Student: The target is heat shock protein 15 from Cardiobacteriaceae: MSDHDSVRLDQWLWAARFYKTRALAKAAIENGQVLVNDQRAKPARTLKPGDRLHIDKHGAQIYDLIVEKSEAKRVAAPVAQTYYQETADSIARRSELQAQQRAARELVQYPERRPDKRDRRQIRAFRHGGE

The starting minibinder is: SEEELKRLLQDLFGIYQALQGMESAVRRQGPDPAYKRMVEKLLKMQDVVLAMMQDVIDELRRIRAQ

Computed backbone of the complex, before any changes:
């Protein structure tokens, strides 16, 4: 349970639905994938409204946001989005890339051959579904 | 050719991912104004790559509509 205007970073990331579990949020923080005010942080770092987060989830999912609510309760995605304000540039870049990834899936065919490591990552990103 | 454009699109996606990795690495150095200026430049490079990817997508669509 958070106090009136603070919450643990790992708890907030889970509550805001950036990670499916607190353990995953904690691992991401420890791997340097989450920055608070441009600095690495510990999972127990206390967040407050106005703190800036940079979240690199890999696979072209980068979020730049400002914490709006120090909430610890995990809620449905539309409500979780009220916990923060993502920057206009972050939204625009992520949205454009996602649209381009969808278009590329339809335009760029991958053969079934065994490509190198970089090609395999691109194939996973562009395939339309699990096979 | 269409195949060359498809390969270019794949390469541009790889470049975009590398630029995001560089951005994250520079941000991890801290809030010094020099690092912030580097991040700003890396973000501009990402925007250029996004625009190039869209141009390639548009051209591939034009070719397929023929």

Where do they meet?

Tutor: The binder's two helices lie against the target's helix from Arg93 to Val108 and strands carrying Leu35, His54, Asp56 and Ile62. All structures and binding effects here are computed, with no experimental test.

Student: What does F13Y+L60F do? Phe13 rests on target Leu97, Gln101 and Phe126, and Leu60 on target Leu107.

Tutor: It brings a large predicted loss, with no reliable placement of the binder. The added hydroxyl or the bulkier ring may not fit.

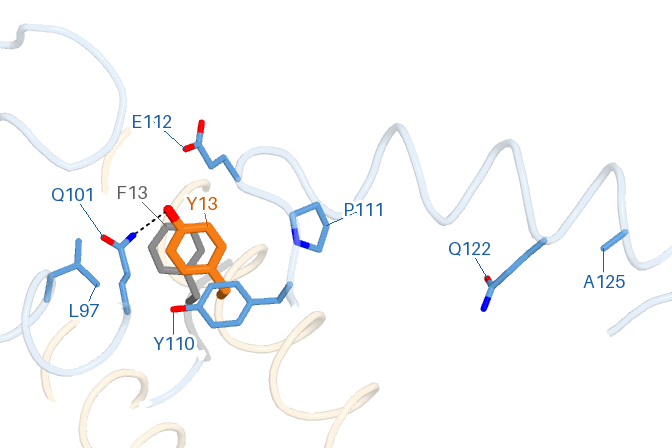
F13Y near target Leu97 and Gln101, with the old side chain gray, the new one orange and target residues blue. The close-ups each come from a single predicted structure, whose polar contacts are dashed; the description keeps to bonds found in a majority of the models.

Student: And Q10V+L50K? Gln10 grazes target Val108 and Gln122; Leu50 lies against target Arg93 and Leu97, with a backbone hydrogen bond to Gln100.

Tutor: The pair is predicted to be tolerated, with no clear gain, so the start remains the current lead. Lys50 forms a salt bridge with target Glu96, while target Arg93 trades binder Leu43 and Asp47 for Glu23. These changes may cancel.

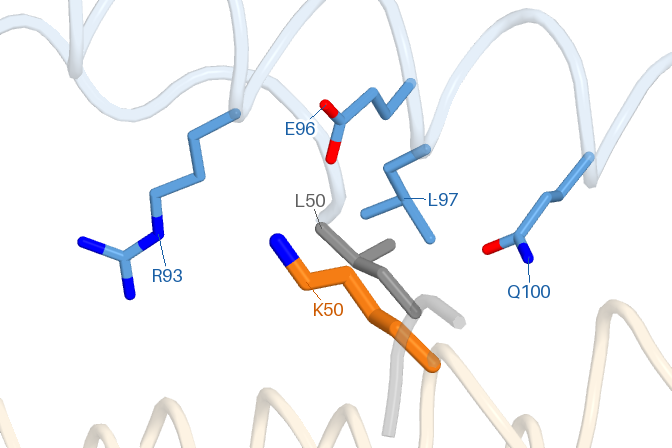
L50K with target Arg93, Glu96, Leu97 and Gln100.

Student: What about R27D+L50G? Besides Leu50, it replaces Arg27, which leans on target Leu35 and hydrogen-bonds to His54.

Tutor: It is predicted to impair binding severely, and the binder's position becomes uncertain. Aspartate probably lacks arginine's reach, while glycine removes packing and tends to destabilize helices.

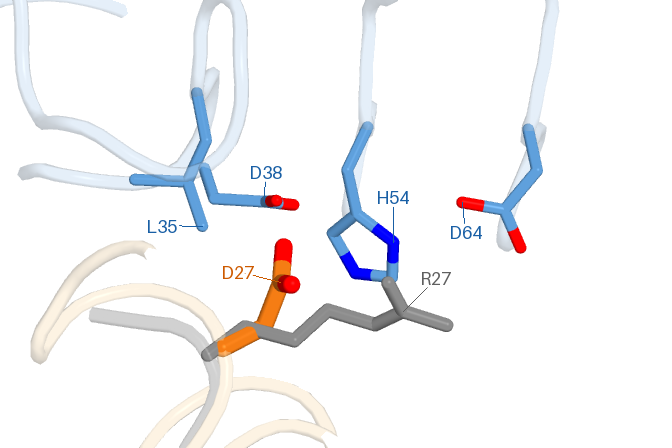
R27D overlaid on the current lead's pose, near target Leu35 and His54.

Student: Q10T+I57D changes the peripheral Gln10 and also Ile57, which sits against target Gln100, Ala103 and Leu107.

Tutor: That is predicted to be very damaging, leaving no dependable complex. Putting a charge against a largely nonpolar patch is the likelier cause.

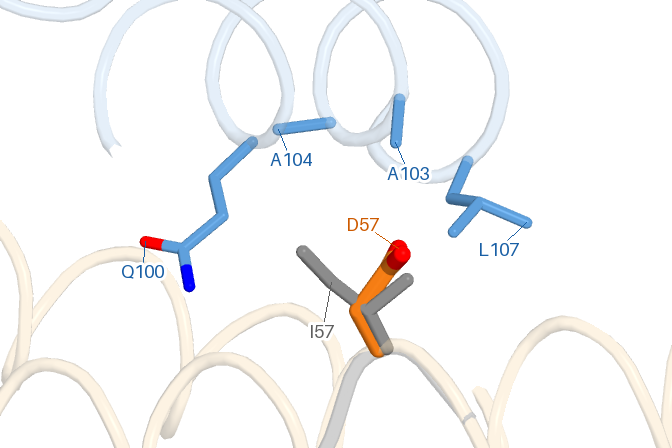
I57D overlaid on the current lead's pose, near target Gln100, Ala103 and Leu107.

Student: How does R27H+I57Q fare at those strand and helix contacts?

Tutor: The predicted loss is large, and no convincing arrangement emerges. Histidine is shorter than arginine and glutamine more polar than isoleucine; either could be responsible.

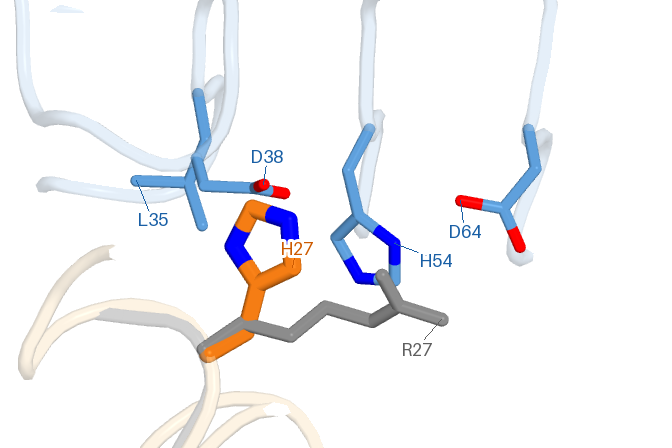
R27H overlaid on the current lead's pose, near target Leu35 and His54.

Student: F13L+R61E replaces the ring on target Leu97 and Gln101, and an arginine resting on target Leu107.

Tutor: It is predicted to impair binding badly, with no trustworthy docking. Leucine may fill the ring's space poorly, and glutamate offers less nonpolar chain than arginine.

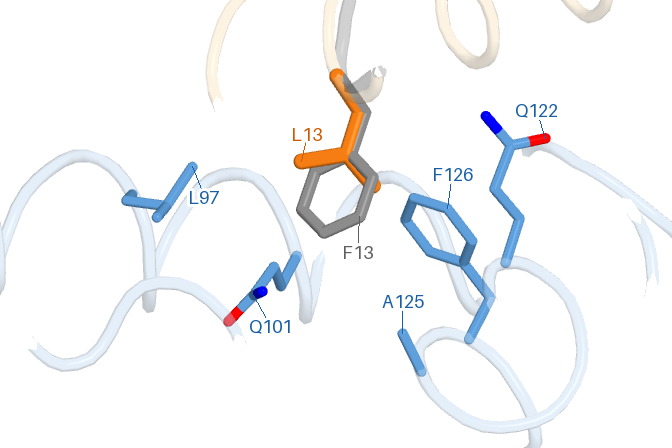
F13L overlaid on the current lead's pose, near target Leu97, Gln101 and Phe126.

Student: And P31M+Q46N? Loop residue Pro31 brushes target Asp38 and Gln39, and Gln46 brushes target Arg93.

Tutor: A large predicted loss follows, with the binder's placement unresolved. Such light contacts don't explain it, though proline may shape the turn between the helices.

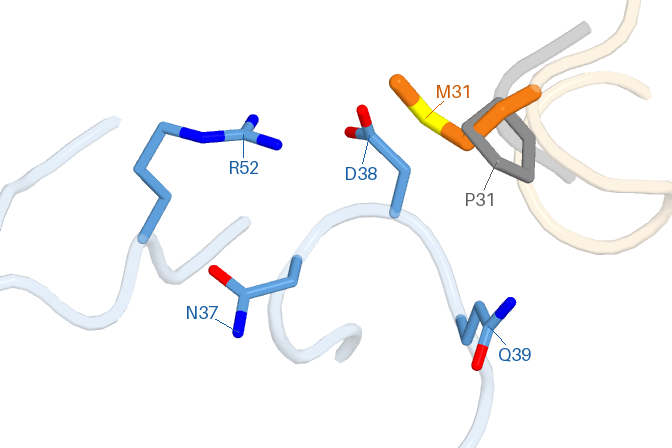
P31M near target Asp38 and Gln39.

Student: In K36F+L43V, Lys36 starts at the fringe of target Asp38, and Leu43 against target Arg93.

Tutor: This is predicted to impair binding. Phe36 finds no lasting partner, Val43 only skims Arg93, and binder Leu50 loses target Arg93 and Leu97. Valine may be too short here.

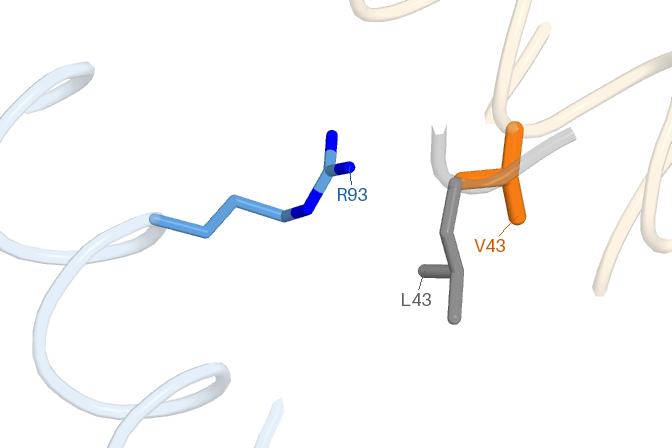
L43V beside target Arg93.

Student: What happens with I57W+L60T, where both original residues touch target Leu107?

Tutor: It is predicted to be highly damaging, and no reliable binding mode appears. Tryptophan may crowd the target helix, while threonine gives up hydrophobic surface.

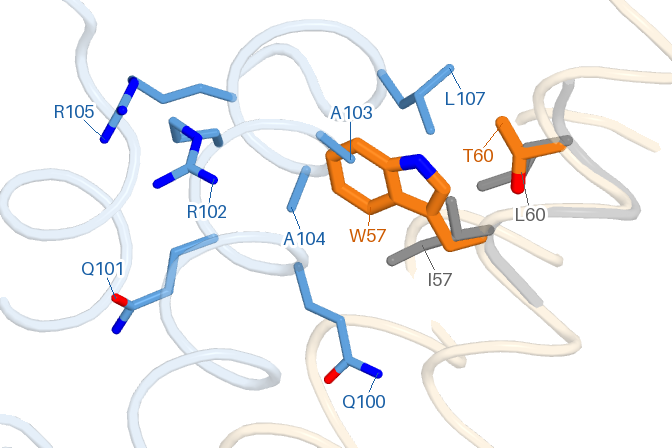
I57W+L60T overlaid on the current lead's pose, near target Ala103, Ala104 and Leu107.

Student: L43V+R64K shortens the contact with target Arg93 and replaces Arg64, which lies on target Leu107 and hydrogen-bonds to its backbone.

Tutor: The result is a predicted loss. Lys64 only grazes target Glu106 and Leu107, and both Val43 and Leu50 pack less against target Arg93. That echoes the other L43V design, casting suspicion on valine.

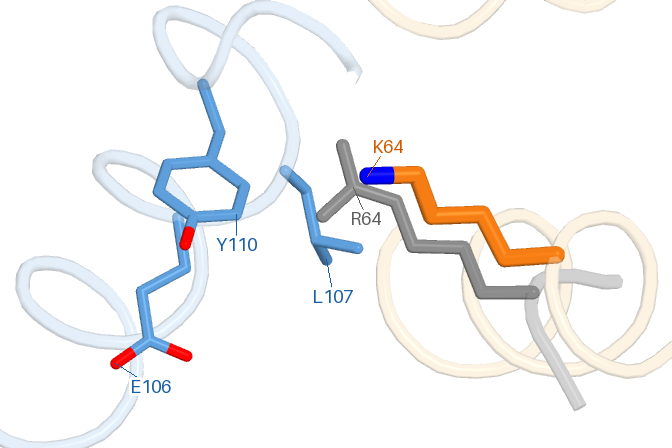
R64K near target Glu106 and Leu107.

Student: And M53A+R64K? Alongside Arg64, it changes Met53, which rests on target Gln100.

Tutor: This pair is predicted to improve binding and becomes the current lead. Ala53 hardly reaches Gln100, and Lys64 touches target Leu107 without the hydrogen bond. The contacts don't explain the gain, although alanine does favor helices.

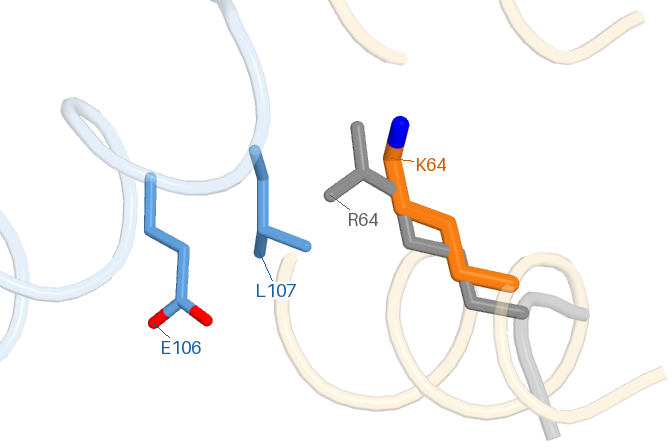
R64K with target Glu106 and Leu107.

Student: What of Y16F+R28W? Tyr16 lies on target Leu97; Arg28 touches target Gly32 and Leu35, close to the similarly charged Arg40.

Tutor: It gives a predicted gain, so both mutations join M53A+R64K in the current lead. Phe16 keeps Leu97, while Trp28 keeps its neighbors and adds packing and a backbone hydrogen bond with Arg40. Binder Lys36 pairs with target Asp38, though Lys64 slips off target Leu107. Replacing repulsion with packing plausibly helps, but Phe16 may contribute too.

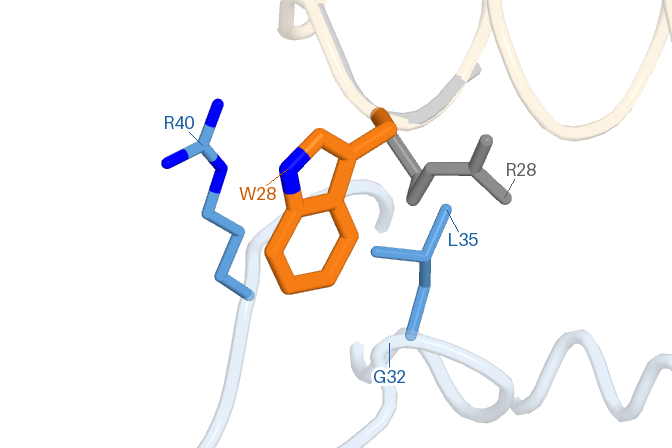
R28W with target Gly32, Leu35 and Arg40.

Student: S24N+D47S alters Ser24's hydrogen bond to target Asp56 and Asp47's salt bridge with target Arg93.

Tutor: It is predicted to be damaging. Asn24 bonds to both Asp56 and His54 of the target, but binder Arg27 loses its bond to His54. Ser47 makes no stable contact, and Arg93 swaps binder Leu43 and Leu50 for Phe16, Glu23 and Gln46. The new partners apparently don't compensate.

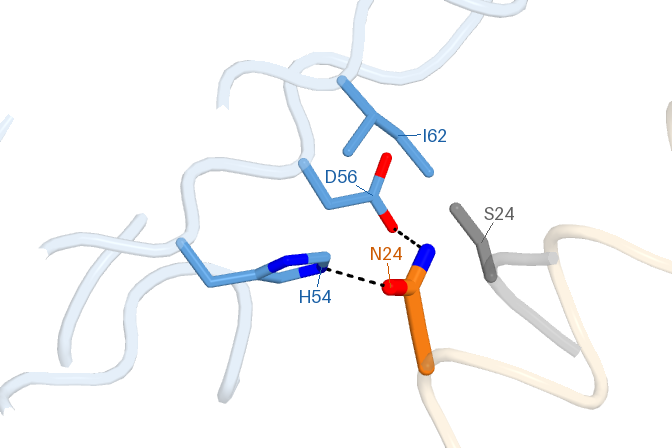
S24N with target His54, Asp56 and Ile62.

Student: How about W28R+A53I, changing the ring against target Arg40 and the alanine near target Gln100?

Tutor: Here there is a predicted loss. Ile53 restores packing on Gln100, but Arg28 again puts a positive charge near Arg40. This fits a preference for tryptophan, although a larger residue 53 could also hurt.

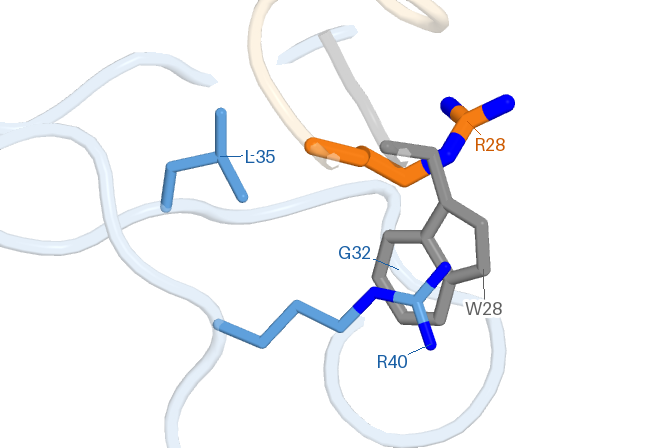
W28R with target Gly32, Leu35 and Arg40.

Student: Consider F13R+D47E. Phe13 now contacts target Leu97, Gln100, Gln101 and Ala104, and Asp47 pairs with target Arg93.

Tutor: It is predicted to impair binding sharply, leaving the complex ill-defined. Glutamate preserves the charge at 47, so arginine in the ring's snug site is the stronger suspect.

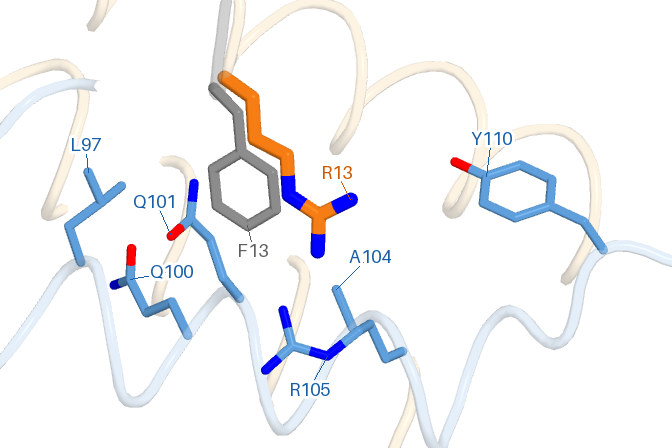
F13R overlaid on the current lead's pose, near target Leu97, Gln101 and Ala104.

Student: And K6I+Q20Y? Lys6 touches target Val108, and Gln20 sits on target Ala60 and Ile62.

Tutor: The predicted loss is large. Ile6 contacts target Phe126 instead, Tyr20 keeps the same partners, and Lys64 regains target Leu107. Nothing there clearly accounts for the drop.

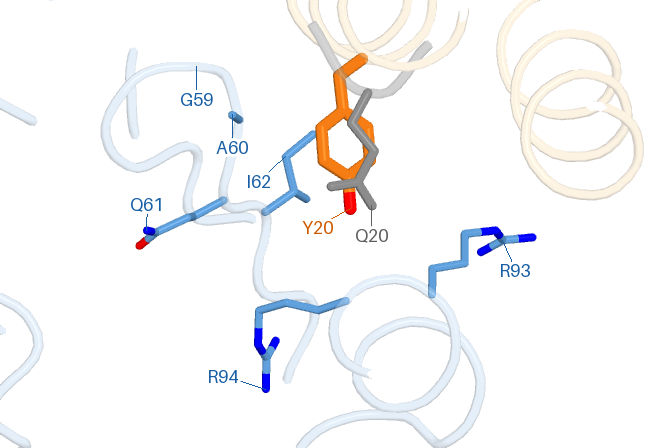
Q20Y with target Ala60 and Ile62.

Student: What does L50K+R61Q do? Leu50 now covers target Arg93, Glu96 and Leu97, while Arg61 rests on target Leu107.

Tutor: It is predicted to be severely damaging. Lys50 again pairs with Glu96 and Gln61 keeps Leu107, but despite some new contacts, binder Phe13 loses target Leu97 and Gln101, and Gln20 loses target Ile62. Since L50K was tolerated with Q10V, R61Q or the changed background may matter.

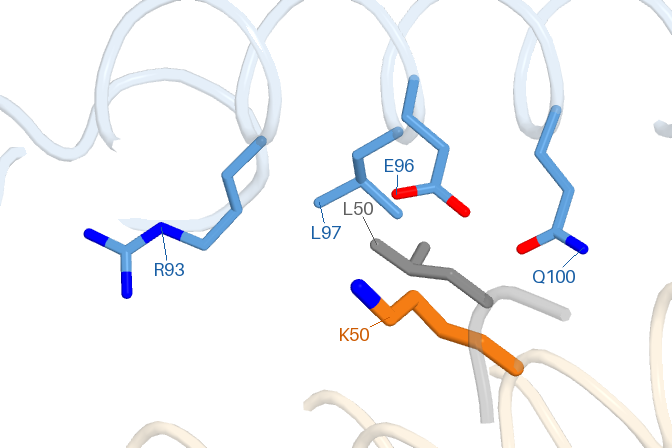
L50K with target Arg93, Glu96, Leu97 and Gln100.

Student: In G30A+L43A, the loop's Gly30 just reaches target Asp38, and Leu43 lies against target Arg93.

Tutor: This carries a large predicted loss. Ala30 has no stable contact, Ala43 scarcely reaches Arg93, and binder Lys36 loses its salt bridge to Asp38. Shortening residue 43 again looks costly, and alanine may strain a turn suited to glycine.

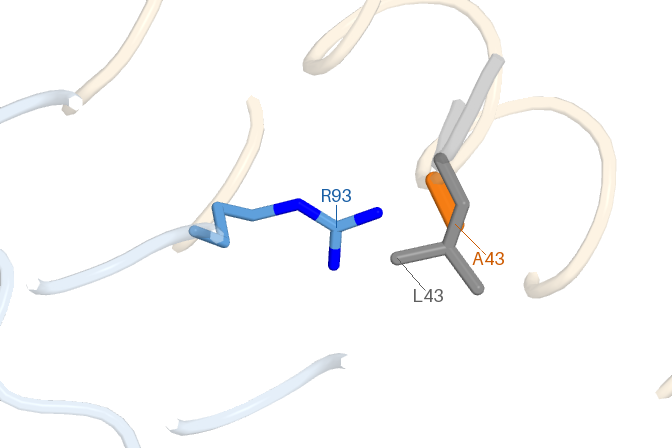
L43A beside target Arg93.

Student: Which design is best overall?

Tutor: The one carrying Y16F+R28W+M53A+R64K, a large predicted gain over the start, with a confidently modeled interface: SEEELKRLLQDLFGIFQALQGMESAVRWQGPDPAYKRMVEKLLKMQDVVLAMAQDVIDELRRIKAQ

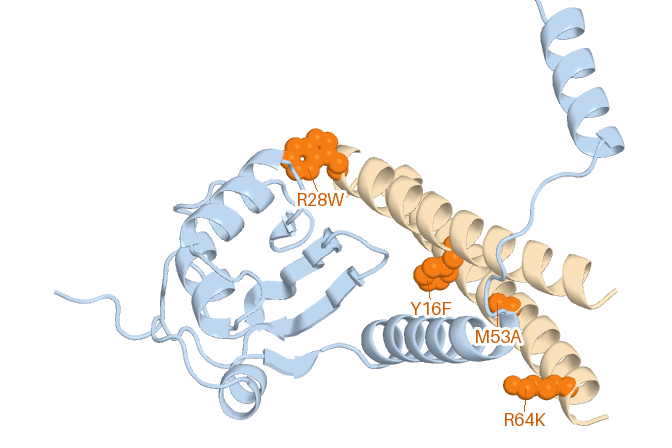
The final complex, with the target pale blue, the binder pale orange and side chains that differ from the start as orange spheres.

Student: So what does this target want from a binder?

Tutor: Along the target helix, the predictions favor nonpolar packing: binder Phe13 and Phe16 on Leu97, Leu43 and Leu50 on Arg93, Ile57 on Ala103, and Leu60 and Arg61's long chain on Leu107. Binder Asp47 supplies a negative charge for Arg93, Gln54 hydrogen-bonds to Gln100, and residue 53 can be small.

Around the target's strands and loops, they favor binder Gln20 on Ile62, a small Ser24 bonding to Asp56, a long Arg27 reaching His54, an uncharged aromatic Trp28 against Leu35 and Arg40, and Lys36 opposite Asp38.

They disfavor replacing binder Phe13, shortening Leu43, making Ile57 polar or bulky, altering the Gly30–Pro31 turn, and putting a positive charge at 28. Because mutations came in pairs, each single-position preference is an inference.